Biochemist: The target is the thioredoxin domain of Drosophila melanogaster Thioredoxin-T: VYPVRNKDDLDQQLILAEDKLVVIDFYADWCGPCKIIAPKLDELAHEYSDRVVVLKVNVDENEDITVEYNVNSMPTFVFIKGGNVLELFVGCNSDKLAKLMEKHAG

The starting design is an 87-residue minibinder: GKSREEVRAAILRVIATLSEDYRRLYSRILEREYAGFRRDNPDRGRLSLDGAIALLNRVAGAAVDESPNVVPIYRQMRHALEALFAQ

Where do they meet?

Structural biologist: The site spans target loop residues W30, C31, D60 and V71 through M74, plus helical residues P33, E63, T66 and V67. The binder's third helix lies against target W30 and P33. Its fourth also covers W30, forms backbone hydrogen bonds with target N72, and reaches the two acids. Every structure and binding outcome here is computed, and none comes from an experiment.

Biochemist: The first candidate has A to L at position 60 and R to N at position 75. Binder A60, in helix 3, rests on target W30, and R75, in helix 4, forms a salt bridge with target E63. How would these mutations change the interaction?

Structural biologist: They are predicted to weaken it greatly, so the start remains the working design. L60 still meets target W30 and N75 still touches target E63, but the salt bridge is gone. A new backbone hydrogen bond links binder P68 to target S73. Losing the charge pair is a plausible cause, though the bulkier leucine may contribute.

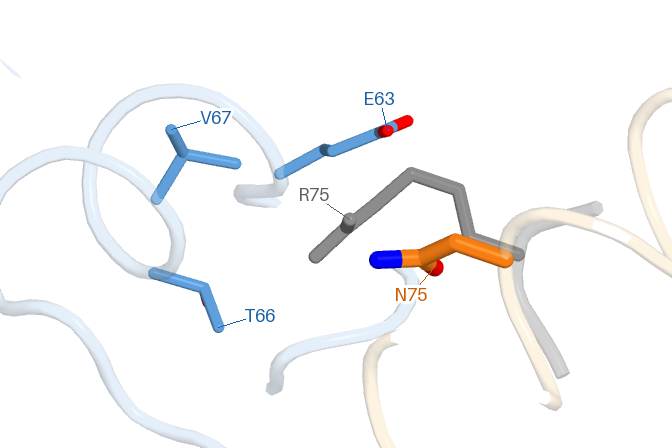
R to N at position 75 near target E63, T66 and V67, with the old side chain gray, the new one orange and target residues blue. Here and below, any dashes link polar atoms that lie close in one sampled model; the description keeps to bonds found in a majority of the models.

Biochemist: Next, all in helix 4, come Q to M at position 76, H to R at position 79 and F to A at position 85. Only H79 has a steady contact, a hydrogen bond to target E63. Gain, loss or no change?

Structural biologist: A slight predicted gain, and all three enter the working design. R79 forms a salt bridge with target E63, while M76 and A85 stay off the interface. Arginine is longer and more reliably charged than histidine, which probably suits that acid, but its effect isn't isolated.

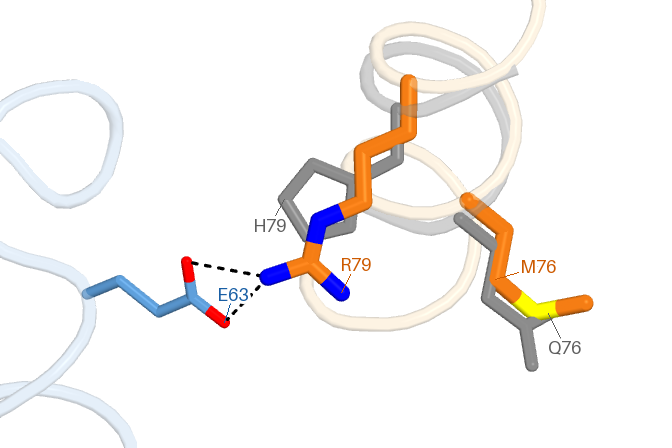
H to R at position 79 and Q to M at position 76, with target E63.

Biochemist: Binder Y74, in helix 4, lies against target W30. What's the binding verdict on Y to K at position 74?

Structural biologist: Favorable: stronger predicted binding, so the lysine is carried forward. It keeps the contact with target W30 and adds a salt bridge to target D60. Lysine likely serves both, offering a hydrocarbon stem to the ring and a charged tip to the acid. Elsewhere, binder D65 settles against target P33, and binder V64 leaves target C31.

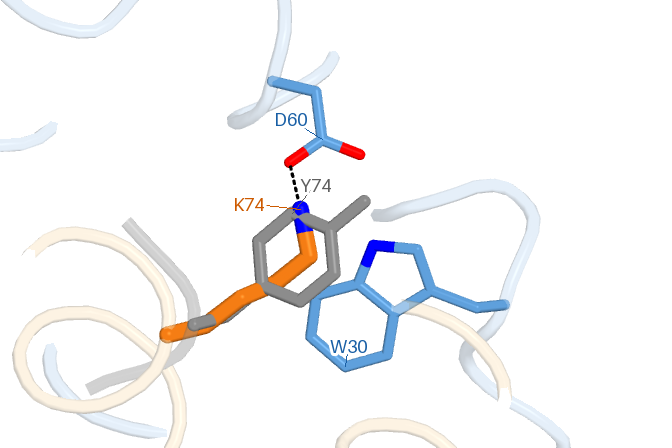
Y to K at position 74, with target W30 and D60.

Biochemist: Take L to F at position 30, N to R at position 57 and R to H at position 79. Binder L30, in helix 2, has no steady contact, N57 in helix 3 touches target W30, and R79 pairs with target E63. Does binding go down?

Structural biologist: Yes, predicted binding drops sharply, and none is kept. The binder can't be placed reliably, so there are no new contacts to read. Removing the arginine that pairs with target E63 could be responsible, but so could either other mutation.

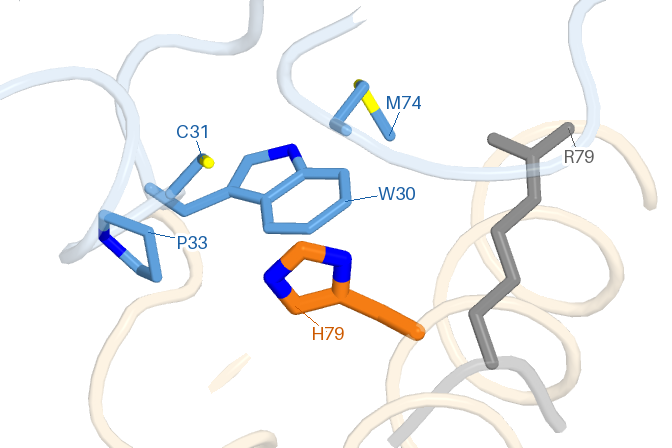
R to H at position 79, with the old binder laid onto the new pose and target W30, C31, P33 and M74 drawn.

Biochemist: Now R to K at position 4, off the interface in helix 1, and K to H at position 74, where the lysine contacts target W30 and D60. How would that change the interaction?

Structural biologist: It would be expected to strengthen it slightly, and both join the working design. H74 gives up the salt bridge but both lies against target W30 and hydrogen bonds to it. Binder V64 regains target C31, while binder D65 eases off target P33. A compact polar ring may fit well beside the tryptophan, although an effect from position 4 can't be excluded.

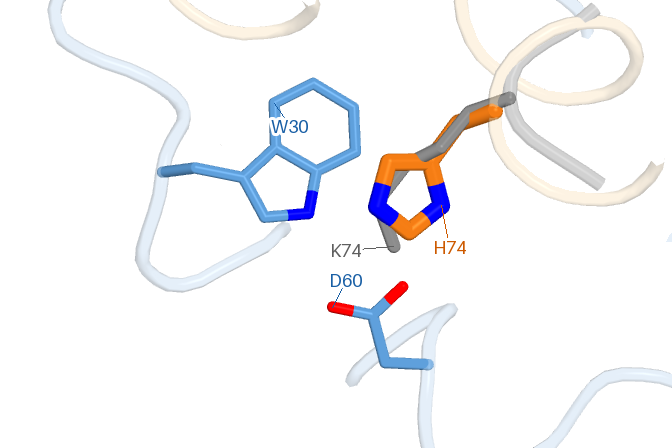
K to H at position 74, with target W30 and D60.

Biochemist: In the working design, R75 leans on target E63. Gain, loss or no change from R to Y at position 75?

Structural biologist: A large computed loss, so R75 stays. No dependable bound arrangement emerges. My inference is that a flexible, positive side chain suits this acidic patch much better than a rigid, neutral ring, even without a steady salt bridge.

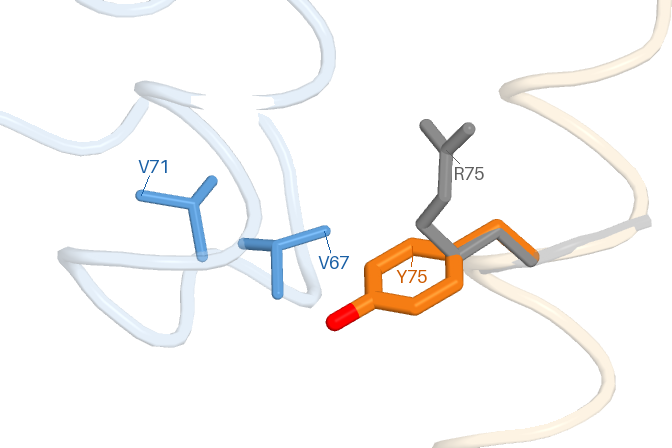
R to Y at position 75, with the old binder overlaid on the new pose and target V67 and V71 drawn.

Biochemist: Binder P72, in helix 4, touches target N72, and R75 touches target E63. What's the verdict on P to T at position 72 with R to N at position 75?

Structural biologist: Unfavorable: much weaker predicted binding, and both are dropped. T72 hydrogen bonds to target N72, and N75 still touches target E63. Binder P68, H74 and R78 gain polar links to target S73, D60 and E63 respectively, while binder V71 loses target S73. Those contacts don't readily explain the decline. Replacing R75 is a recurring suspect, though the proline may also help shape the helix's start.

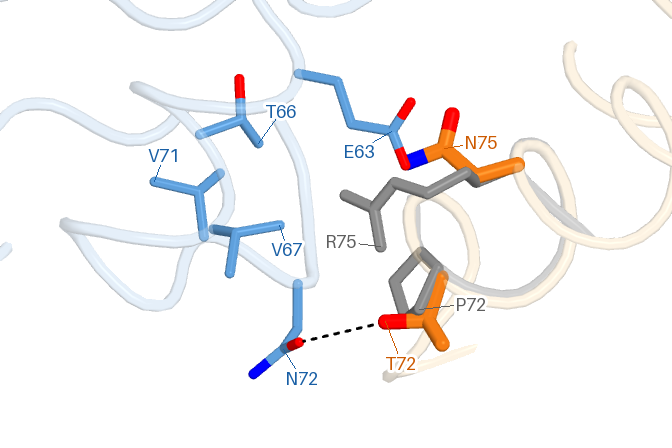
R to N at position 75 and P to T at position 72, with target E63, T66, V67, V71 and N72.

Biochemist: Binder R79 makes its salt bridge with target E63. So if I introduce R to H at position 79 alone, does binding go down?

Structural biologist: Yes, it falls steeply in the prediction, and R79 is retained. There is no trustworthy placement on the target, suggesting that the charge pair helps anchor helix 4. The starting design does dock with histidine here, so the dependence seems to vary with the surrounding sequence.

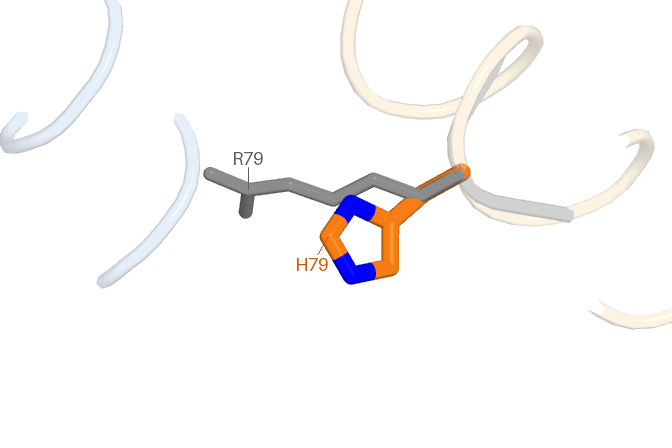
R to H at position 79, with the old binder laid onto the new pose and no target residue close enough to draw.

Biochemist: Consider H to M at position 74, R to E at position 75 and R to K at position 79. The histidine engages target W30, and both arginines contact target E63. How would the interaction change?

Structural biologist: It would weaken greatly, by prediction, so the working design stands. The binding geometry becomes uncertain. Glutamate could repel target E63, methionine lacks histidine's polar ring, and lysine has less reach than arginine, but their shares can't be separated.

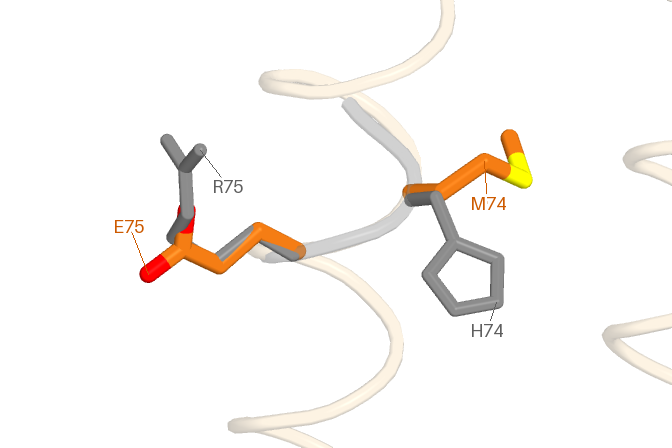
R to E at position 75 and H to M at position 74, with the old binder overlaid on the new pose and no target residue within drawing range.

Biochemist: Another candidate has G to Y at position 61, V to Y at position 64 and V to Q at position 70. In helix 3, G61 grazes target W30 and V64 nestles against target W30, C31 and P33. In helix 4, V70 touches target W30 and bonds to the backbone of target N72. Gain, loss or no change?

Structural biologist: A large predicted loss, and none is carried forward. Y61 meets target G32. Y64 keeps target P33 and hydrogen bonds to the backbone of target M74, but leaves W30 and C31. Q70 keeps the valine's contacts and adds a hydrogen bond to target S73, as does binder P68, while binder R78 pairs with target D60. The added polar contacts may not repay the loss of snug valine packing.

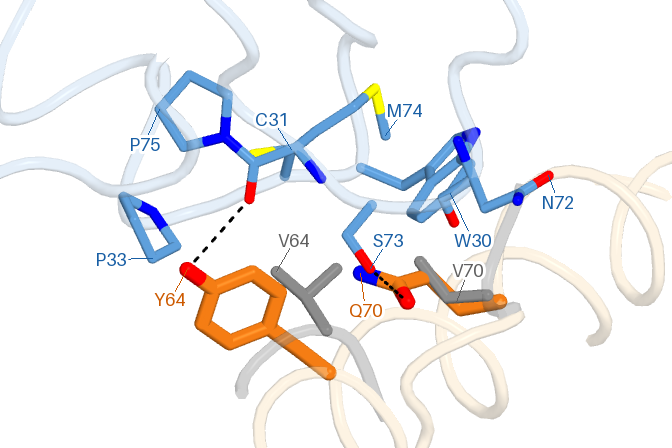
V to Y at position 64 and V to Q at position 70, with target W30, C31, P33 and N72 through P75.

Biochemist: Binder D65, in the loop after helix 3, only brushes target P33. What's the binding verdict on D to F at position 65?

Structural biologist: Indifferent: no real predicted change, so D65 remains. F65 lies against target P33, but binder V64 loses target C31 and binder H74 loses its hydrogen bond to target W30. The gain and losses may cancel.

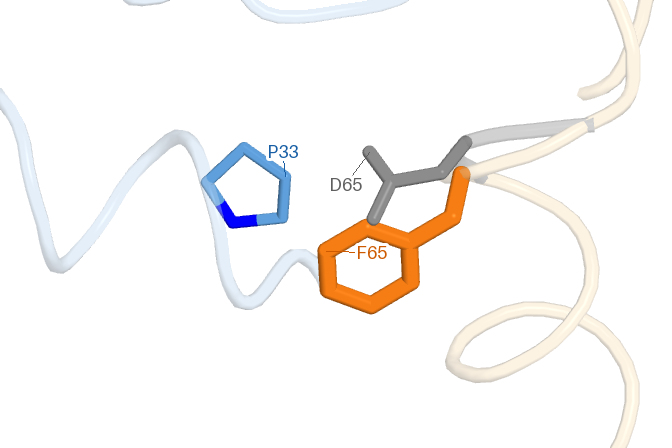
D to F at position 65, with target P33.

Biochemist: In the same loop, P68 skims target N72 and S73. If I introduce P to A at position 68, does binding go down?

Structural biologist: No, modelled binding holds about steady, and the working design keeps P68. Alanine makes the same faint contacts, suggesting that the proline ring contributes little here.

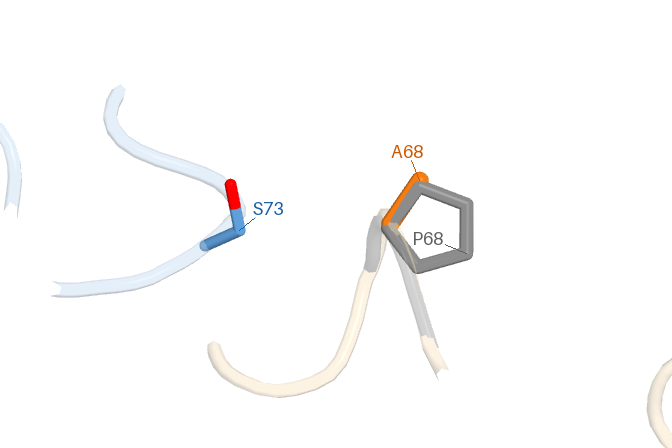
P to A at position 68, with target S73.

Biochemist: Binder V64 sits against target W30, C31 and P33. Binder V71, in helix 4, lies along target N72, S73 and M74, with a backbone bond to N72. How would V to Y at position 64 plus V to L at position 71 change the interaction?

Structural biologist: They would be expected to weaken it greatly, and neither is kept. Y64 again trades target W30 and C31 for a bond to the M74 backbone. L71 additionally reaches target W30, V59 and V71, and binder R75 and R78 gain target V67 and D60 respectively. However, binder V70 loses both target W30 and its backbone bond to target N72, and binder H74 loses its hydrogen bond. The larger side chains may push their neighbors out of place.

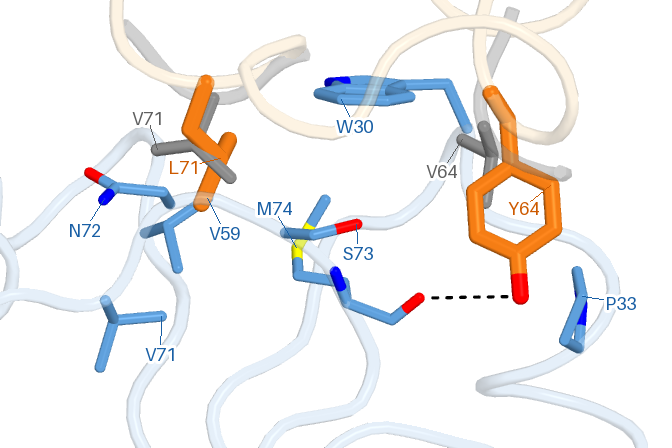
V to L at position 71 and V to Y at position 64, with target W30, P33, V59 and V71 through M74.

Biochemist: Next are Y to E at position 22, P to E at position 68 and H to K at position 74. Y22, in helix 2, has no steady contact, P68 grazes target N72 and S73, and H74 engages target W30. Gain, loss or no change?

Structural biologist: A large computed loss, leaving the working design as it is. No reliable complex emerges. Since K74 is favorable in an earlier candidate, I suspect the glutamates, which might disturb the fold or add unwelcome charge near a partly acidic site.

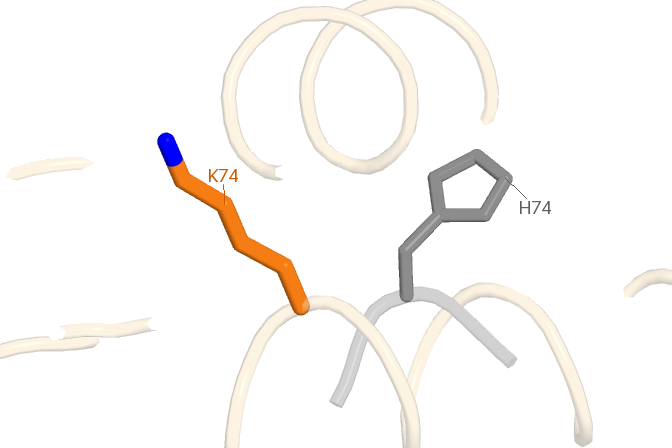
H to K at position 74, with the old binder laid onto the new pose and no target residue near enough to show.

Biochemist: Binder D43 sits in a loop without lasting target contact. What's the verdict on D to G at position 43?

Structural biologist: Unfavorable: far weaker predicted binding, so D43 stays. The binder's placement is uncertain, and direct contacts don't explain why. Glycine might loosen a loop that holds the helices in position.

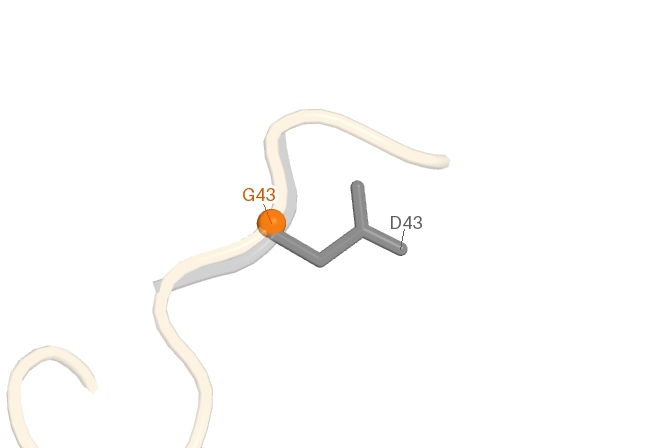
D to G at position 43, with the old binder overlaid on the new pose and no target residue close enough to draw.

Biochemist: Suppose I introduce E to R at position 31, N to R at position 57 and H to Y at position 74. Binder E31, in helix 2, is off the interface, while N57 and H74 touch target W30, the histidine with a hydrogen bond. Does binding go down?

Structural biologist: No, it is predicted to stay about level, and the mutations aren't adopted. R31 makes no steady contact. R57 and Y74 both touch target W30 and engage target D60, by a salt bridge and a hydrogen bond respectively, and binder R78 pairs with that acid too. Several partners for one carboxylate may bring diminishing returns, and the hydrogen bond to target W30 is gone.

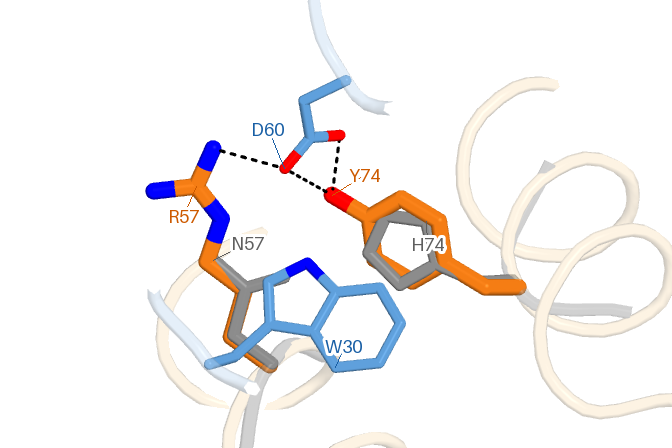
H to Y at position 74 and N to R at position 57, with target W30 and D60.

Biochemist: Which design comes out best overall?

Structural biologist: The one carrying R to K at position 4, Y to H at position 74, Q to M at position 76, H to R at position 79 and F to A at position 85. Its predicted binding is far better than the start's, and its interface is modelled with confidence.

Its sequence is: GKSKEEVRAAILRVIATLSEDYRRLYSRILEREYAGFRRDNPDRGRLSLDGAIALLNRVAGAAVDESPNVVPIHRMMRRALEALAAQ

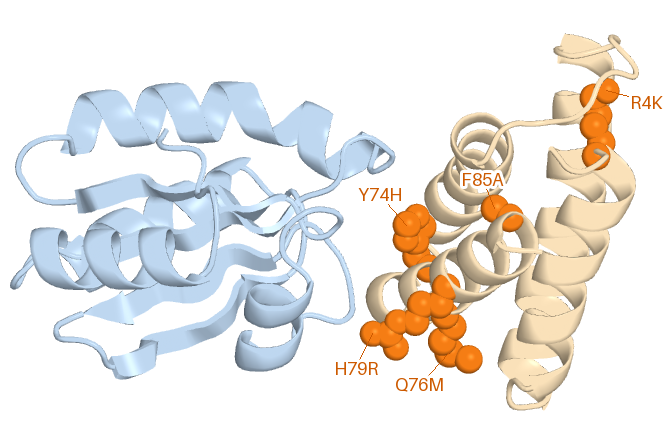
The final complex, with the target pale blue, the binder pale orange and side chains that differ from the start as orange spheres.

Biochemist: So what does this target want from a binder?

Structural biologist: The predictions favor compact side chains around target W30, supplied by binder N57, A60, V64 and V70, with binder V70 and V71 bonding to the backbone of target N72. Position 74 does well with a residue that lies against the tryptophan and adds a polar contact: histidine in the best design, or lysine reaching target D60. Facing target E63, the predictions favor arginine at both 75 and 79.

They argue against replacing either arginine, against combinations that enlarge V64 and its neighbors, and against glycine at loop position 43. Loop positions 65 and 68 tolerate phenylalanine and alanine respectively, without benefit. Extra contacts alone don't ensure better predicted binding, so preserve the close fit around target W30, the backbone pairing and the positive charge beside target E63.